A nanobody against a Pseudomonas DUF3592 domain-containing protein

The surface covered by this nanobody consisted mainly of beta strands, together with a short loop and part of a helix. It belonged to a DUF3592 domain-containing protein from Pseudomonas.

Target sequence: MKIGTFIKVGAWTAALFFGVKEILTLQSWTETSATVTTISYSRHSDSKRLGGGYYTVFIDVAYEVNGTRYTDRSSTDISLASLQTYLKLYKPGTRMKLKYDPKEPWESEVITPGWRG

Starting nanobody: EVQLVESGGGVVQPGRSLRLSCAASGFSISDDDMHWVRQAPGKGLEWIGNIEPDGDTDYNPSLKSLVTISRDDSTNTLYLQMNSLRAEDTAIYYCARYGFDETEDIGTYYIESWGKGTLVTVSS

Numbering is sequential along each chain, rather than by an antibody scheme. All structures and binding outcomes were computed, with nothing measured at the bench.

At the outset, the binder's CDR3 ran alongside a target strand, forming backbone hydrogen bonds with I39, Y41 and R43. Binder residues Y98, Y109 and I111 gathered around the target's loop residue P92, while framework residues L45, E46 and W47 extended the interface. Each round made one change to the running best, initially this starting nanobody.

Round 1. We began in CDR3 with I to E at position 106, where isoleucine had only grazed target Y41 and S42. What followed for predicted binding was severe impairment, and isoleucine stayed. The variant could not be placed reliably on the target, so the idea that a negative charge was unwelcome here remained a guess.

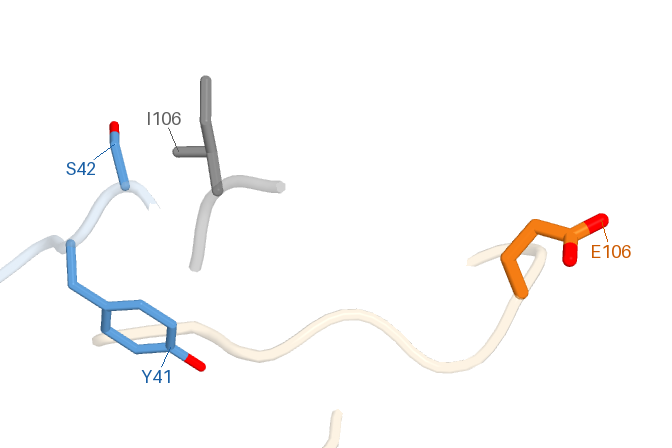
I to E at position 106, overlaid on the earlier pose, with the old side chain gray, the new one orange, and target Y41 and S42 blue. Only one of the repeated predictions is pictured each time, with dashes for its possible hydrogen bonds; the description keeps to bonds found in a majority of the models.

Round 2. Next came Y to A at position 98, a CDR3 tyrosine that lay against target P92 and hydrogen-bonded to its backbone. Predicted affinity was badly compromised, and the change was dropped. No dependable pose emerged, plausibly because alanine offered neither a ring to cover the proline nor a hydroxyl to bond with it.

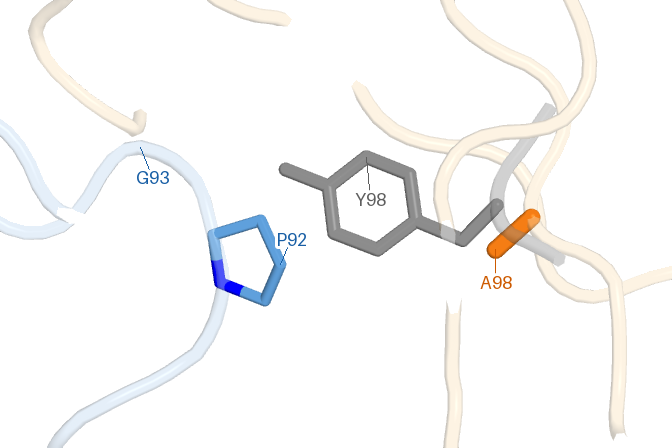
Y to A at position 98, overlaid on the earlier pose beside target P92 and G93.

Round 3. The change F to Y at position 100 added a hydroxyl to a CDR3 ring resting on target Y41. Modelling suggested much poorer binding, so phenylalanine remained. The variant's placement was uncertain; perhaps the hydroxyl lacked room or a hydrogen-bonding partner.

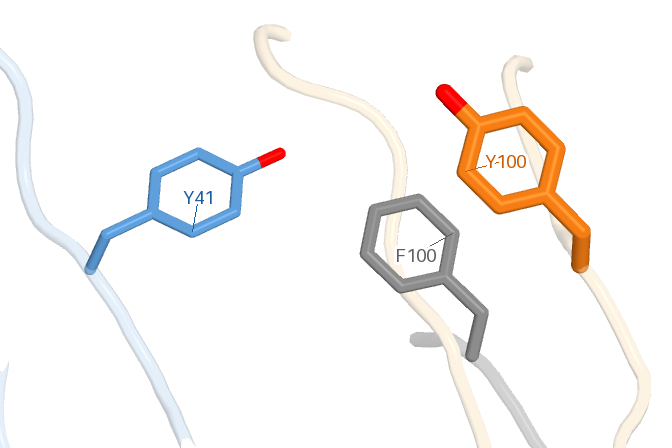
F to Y at position 100, overlaid on the earlier pose beside target Y41.

Round 4. With I to N at position 106, a small amide replaced the isoleucine that brushed target Y41 and S42. Basically, this pushed predicted binding sharply downward, and it was set aside. There was no trustworthy pose to inspect, although asparagine's low preference for strands may have disturbed the backbone pairing on either side.

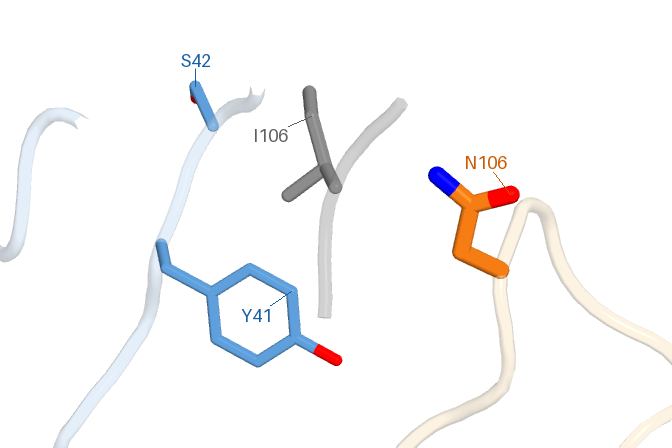
I to N at position 106, overlaid on the earlier pose beside target Y41 and S42.

Round 5. Then came D to Y at position 105, a CDR3 aspartate bonded backbone to backbone with target R43. What this produced in the prediction was far weaker binding, so aspartate stayed. No convincing complex formed. Since tyrosine could in principle make the same backbone bond, aspartate's size or charge probably mattered.

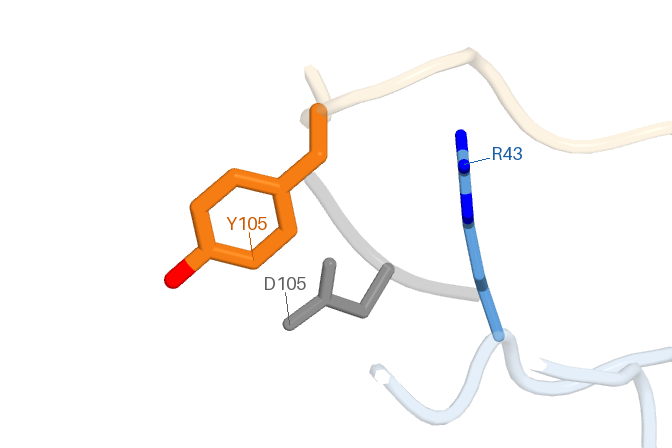
D to Y at position 105, overlaid on the earlier pose beside target R43.

Round 6. The binder was changed by F to D at position 100, exchanging the ring against target Y41 for a short acid. Predicted binding was impaired, and the running best stood. The pose was unresolved, but losing the contact between two aromatic rings was a likely cost.

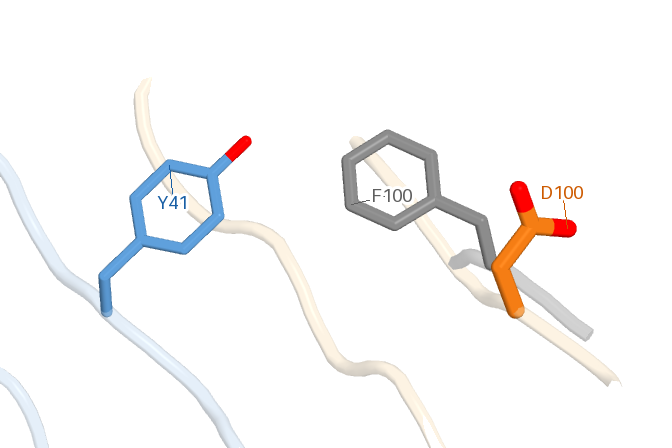
F to D at position 100, with target Y41.

Round 7. The change I to Q at position 106 put a long, neutral amide where isoleucine had skimmed target Y41 and S42. Predicted affinity improved, and this variant became the running best. Glutamine settled against S42, making a fuller contact. A flexible, uncharged polar side chain may have suited that small polar neighbour.

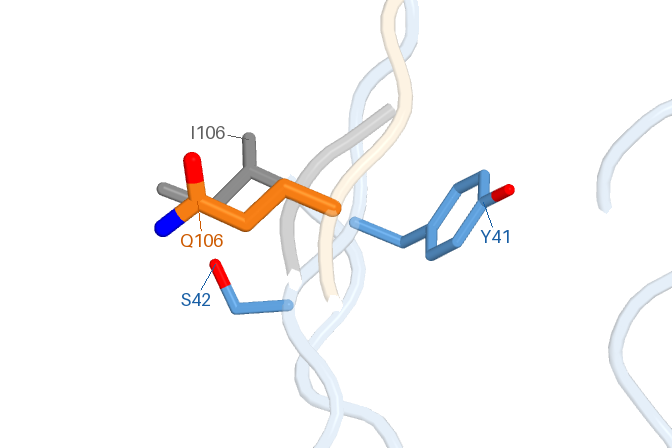
I to Q at position 106, with target Y41 and S42.

Round 8. Near the end of CDR3 came E to P at position 112, whose glutamate had no consistent contact with the target. The calculation suggested much poorer binding, and glutamate was retained. The variant had no reliable pose, and direct contacts did not explain the loss. Proline restricts the backbone and removes its amide hydrogen, so it may have distorted the loop's base.

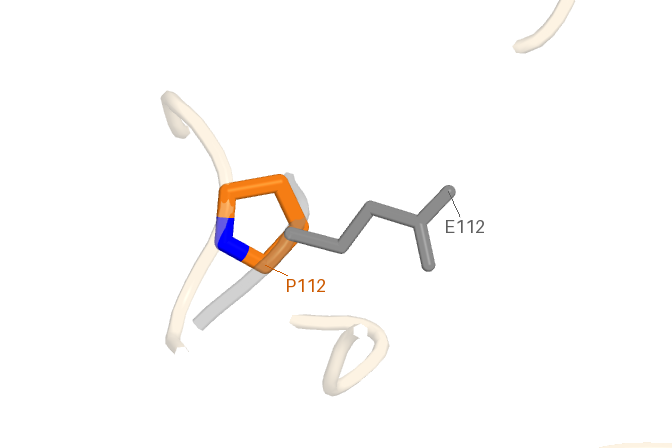
E to P at position 112, with no target residue near enough to draw.

Round 9. With Y to E at position 98, an acid replaced the tyrosine that covered target P92 and bonded to its backbone. This drove expected binding far downward, so tyrosine stayed. No pose could be trusted. The likely trouble was that charged glutamate could neither supply a ring nor donate a hydrogen bond to the proline's carbonyl.

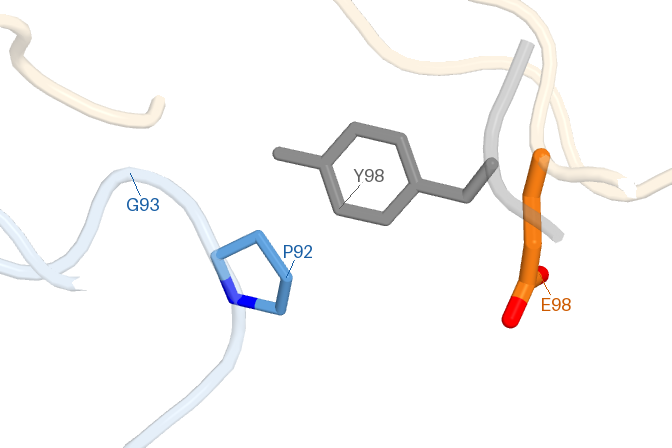
Y to E at position 98, overlaid on the earlier pose beside target P92 and G93.

Round 10. We moved to CDR2 for D to I at position 58, where the running best had a salt bridge to target K88. The result was far weaker predicted binding, and the change was discarded. Isoleucine found no lasting partner. Elsewhere, binder G44 and E102 lost hydrogen bonds to target R95 and Y41 respectively, and binder Y109 traded contact with target K91 for L87. The charge pair had probably helped hold the wider interface in place.

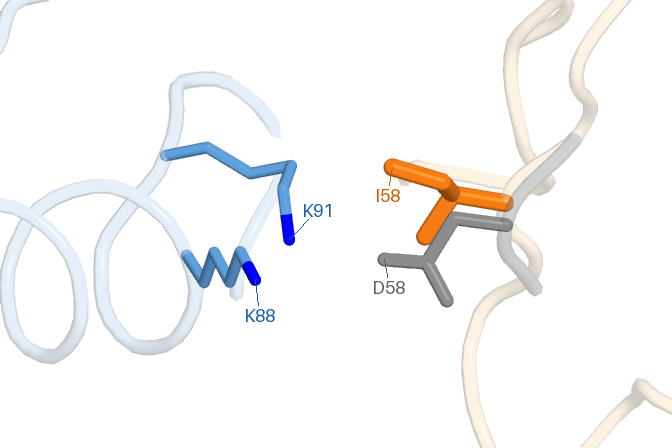
D to I at position 58, with target K88 and K91.

Round 11. Back in CDR3, the binder was changed by Y to L at position 109. Tyrosine had paired its backbone with target I39 and nestled against I39, K91 and P92. What followed was enhanced predicted binding, and leucine joined the running best. It kept the same partners, so the contacts alone did not explain the gain. Perhaps leucine fitted this largely nonpolar patch more comfortably.

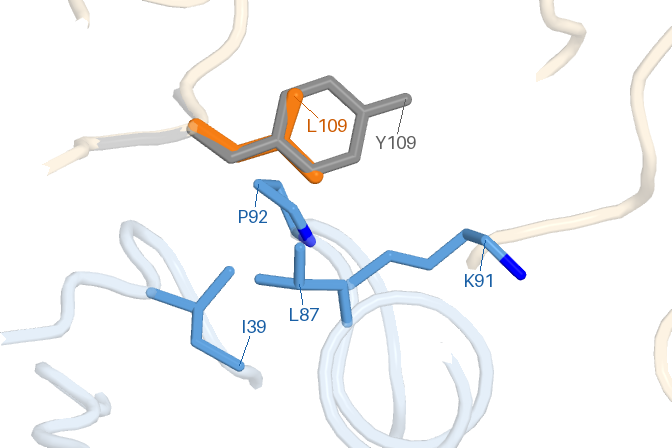
Y to L at position 109, with target I39, L87, K91 and P92.

Round 12. The change L to S at position 109 put a small polar residue where leucine had met target I39, K91 and P92. Computed affinity was severely compromised, and leucine stayed. The variant lacked a credible pose, probably because serine offered too little nonpolar surface to cover the patch.

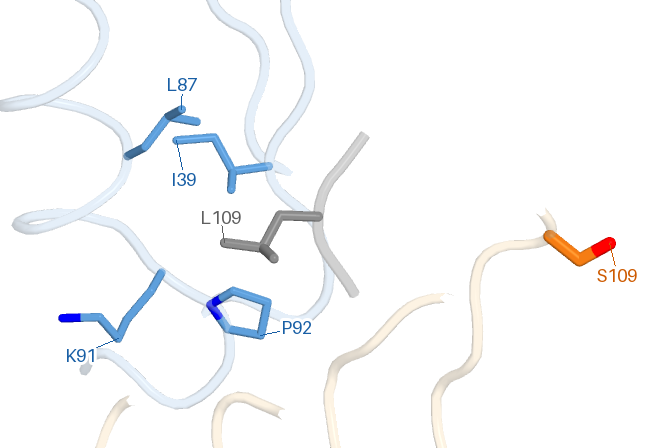
L to S at position 109, overlaid on the earlier pose beside target I39, L87, K91 and P92.

Round 13. Next was G to Y at position 107, a CDR3 glycine whose backbone bonded to that of target Y41. Modelling pointed to much poorer binding, so glycine was kept. No clear arrangement emerged. A bulky ring may have crowded the paired strands, or the loop may have needed glycine's flexibility.

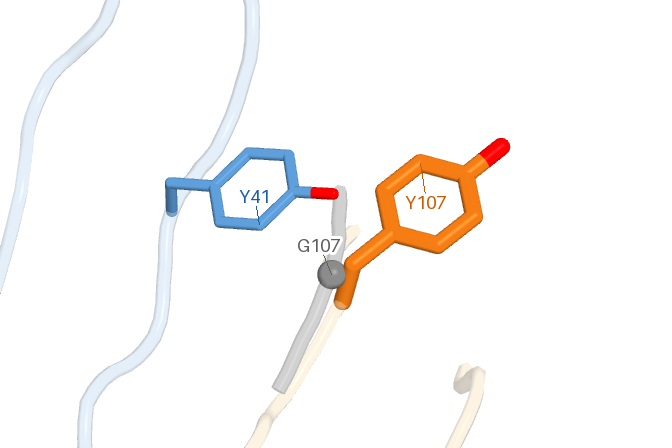
G to Y at position 107, with target Y41.

Round 14. The change Q to S at position 106 shortened the side chain resting on target S42. Basically, it moved predicted binding almost nowhere, and glutamine was carried forward. Serine made only glancing contact with target Y41 and S42, suggesting that close packing was not the whole reason for glutamine's earlier advantage.

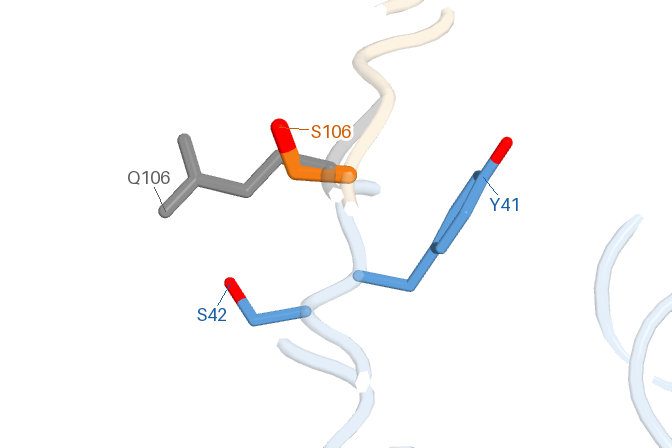
Q to S at position 106, with target Y41 and S42.

Round 15. Then came T to I at position 108, a CDR3 threonine that leaned on target S40. What this produced was tighter predicted binding and a new running best. Isoleucine still lay on S40, while binder D58 gained a salt bridge to target K91. Both residues are beta-branched and suit strands, so isoleucine's extra bulk may have adjusted how the binder sat.

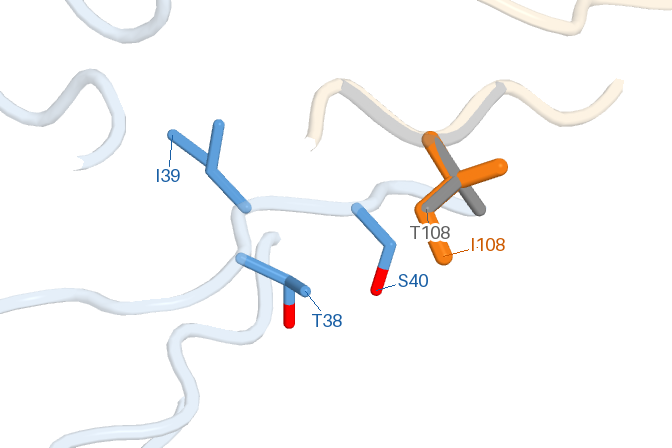
T to I at position 108, with target T38, I39 and S40.

Round 16. The binder was changed by I to H at position 108, putting a polar ring where isoleucine had touched target S40. There was essentially no net effect on predicted binding, and isoleucine remained. Histidine also rested on S40, hinting that coverage mattered more here than strictly nonpolar chemistry.

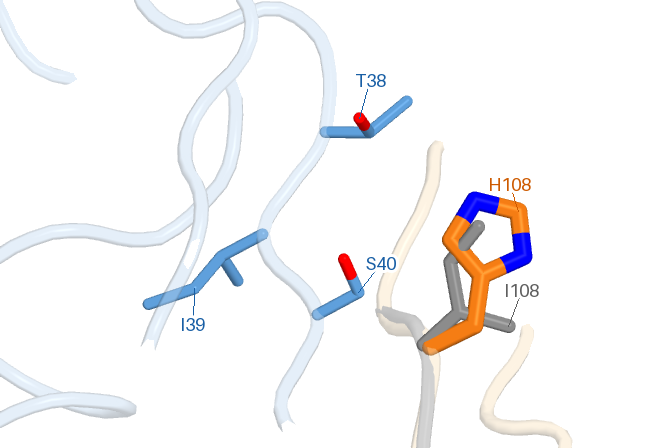
I to H at position 108, with target T38, I39 and S40.

Round 17. With Q to L at position 106, a branched hydrocarbon replaced the amide against target S42. Predicted affinity was heavily compromised, so glutamine stayed. Leucine still reached S42, but the binder shifted on the target. It may have favored a different seating, though that one contact did not explain the loss.

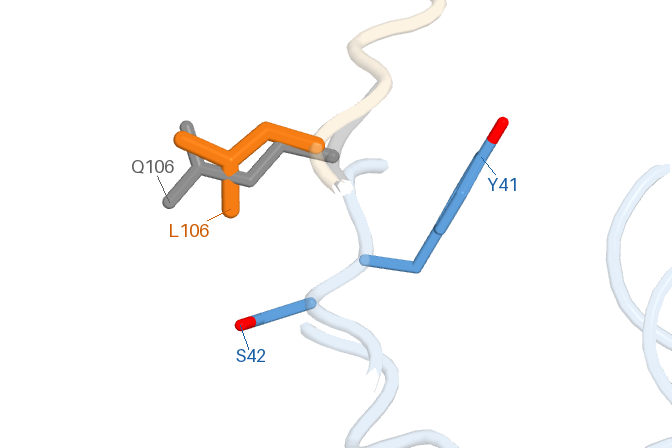
Q to L at position 106, with target Y41 and S42.

Round 18. The change D to L at position 105 removed the charge from the residue whose backbone paired with target R43. The calculation suggested far poorer binding, and aspartate was retained. Like tyrosine, leucine gave no dependable pose. Aspartate may have shaped the loop or been drawn to the nearby arginine, although no salt bridge was seen.

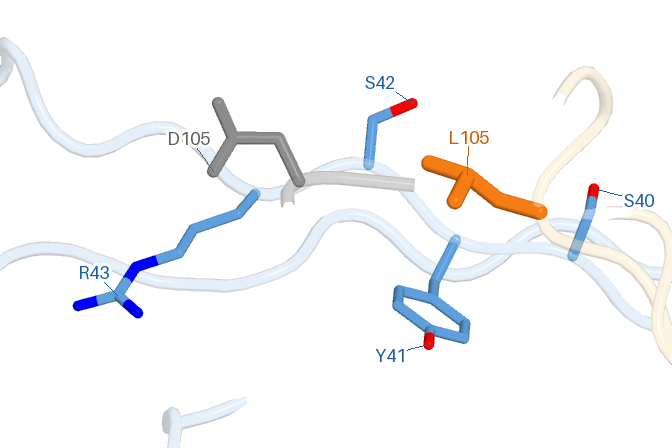
D to L at position 105, overlaid on the earlier pose beside target S40, Y41, S42 and R43.

The overall best was the design from round 15, carrying I to Q at position 106, T to I at position 108 and Y to L at position 109. Its predicted binding was far better than the starting nanobody's, and its interface was modelled with confidence.

Final nanobody: EVQLVESGGGVVQPGRSLRLSCAASGFSISDDDMHWVRQAPGKGLEWIGNIEPDGDTDYNPSLKSLVTISRDDSTNTLYLQMNSLRAEDTAIYYCARYGFDETEDQGILYIESWGKGTLVTVSS

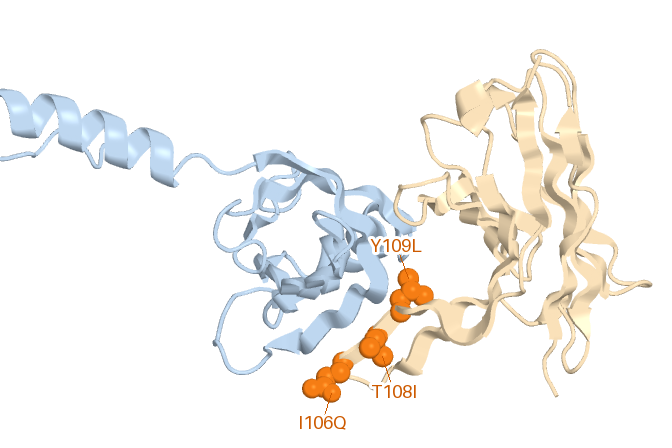
The whole final complex, with the target pale blue, the binder pale orange and the side chains that differ from the start as orange spheres.

So what did this target want from a binder? The predictions favored a CDR3 paired with its strand through the backbones of binder positions 105, 107 and 109, occupied by aspartate, glycine and a medium-sized nonpolar leucine. Between them, they favored neutral, polar glutamine or serine at 106, and the bulk of isoleucine or histidine at 108. They also favored tyrosine at 98 against target P92, phenylalanine at 100 against target Y41, and aspartate at 58 facing target K88 and K91. The binder's framework contacts at 45 to 47, along with E102 and I111, completed the interface but were never varied.

The predictions argued against glutamate, asparagine or leucine at binder position 106, large uncharged residues at 105, a bulky ring at 107 and a small polar residue at 109. They also disfavored losing the ring at 98 or 100, adding a hydroxyl at 100, removing the acid at 58, and placing proline at 112, even though that position made no steady contact with the target.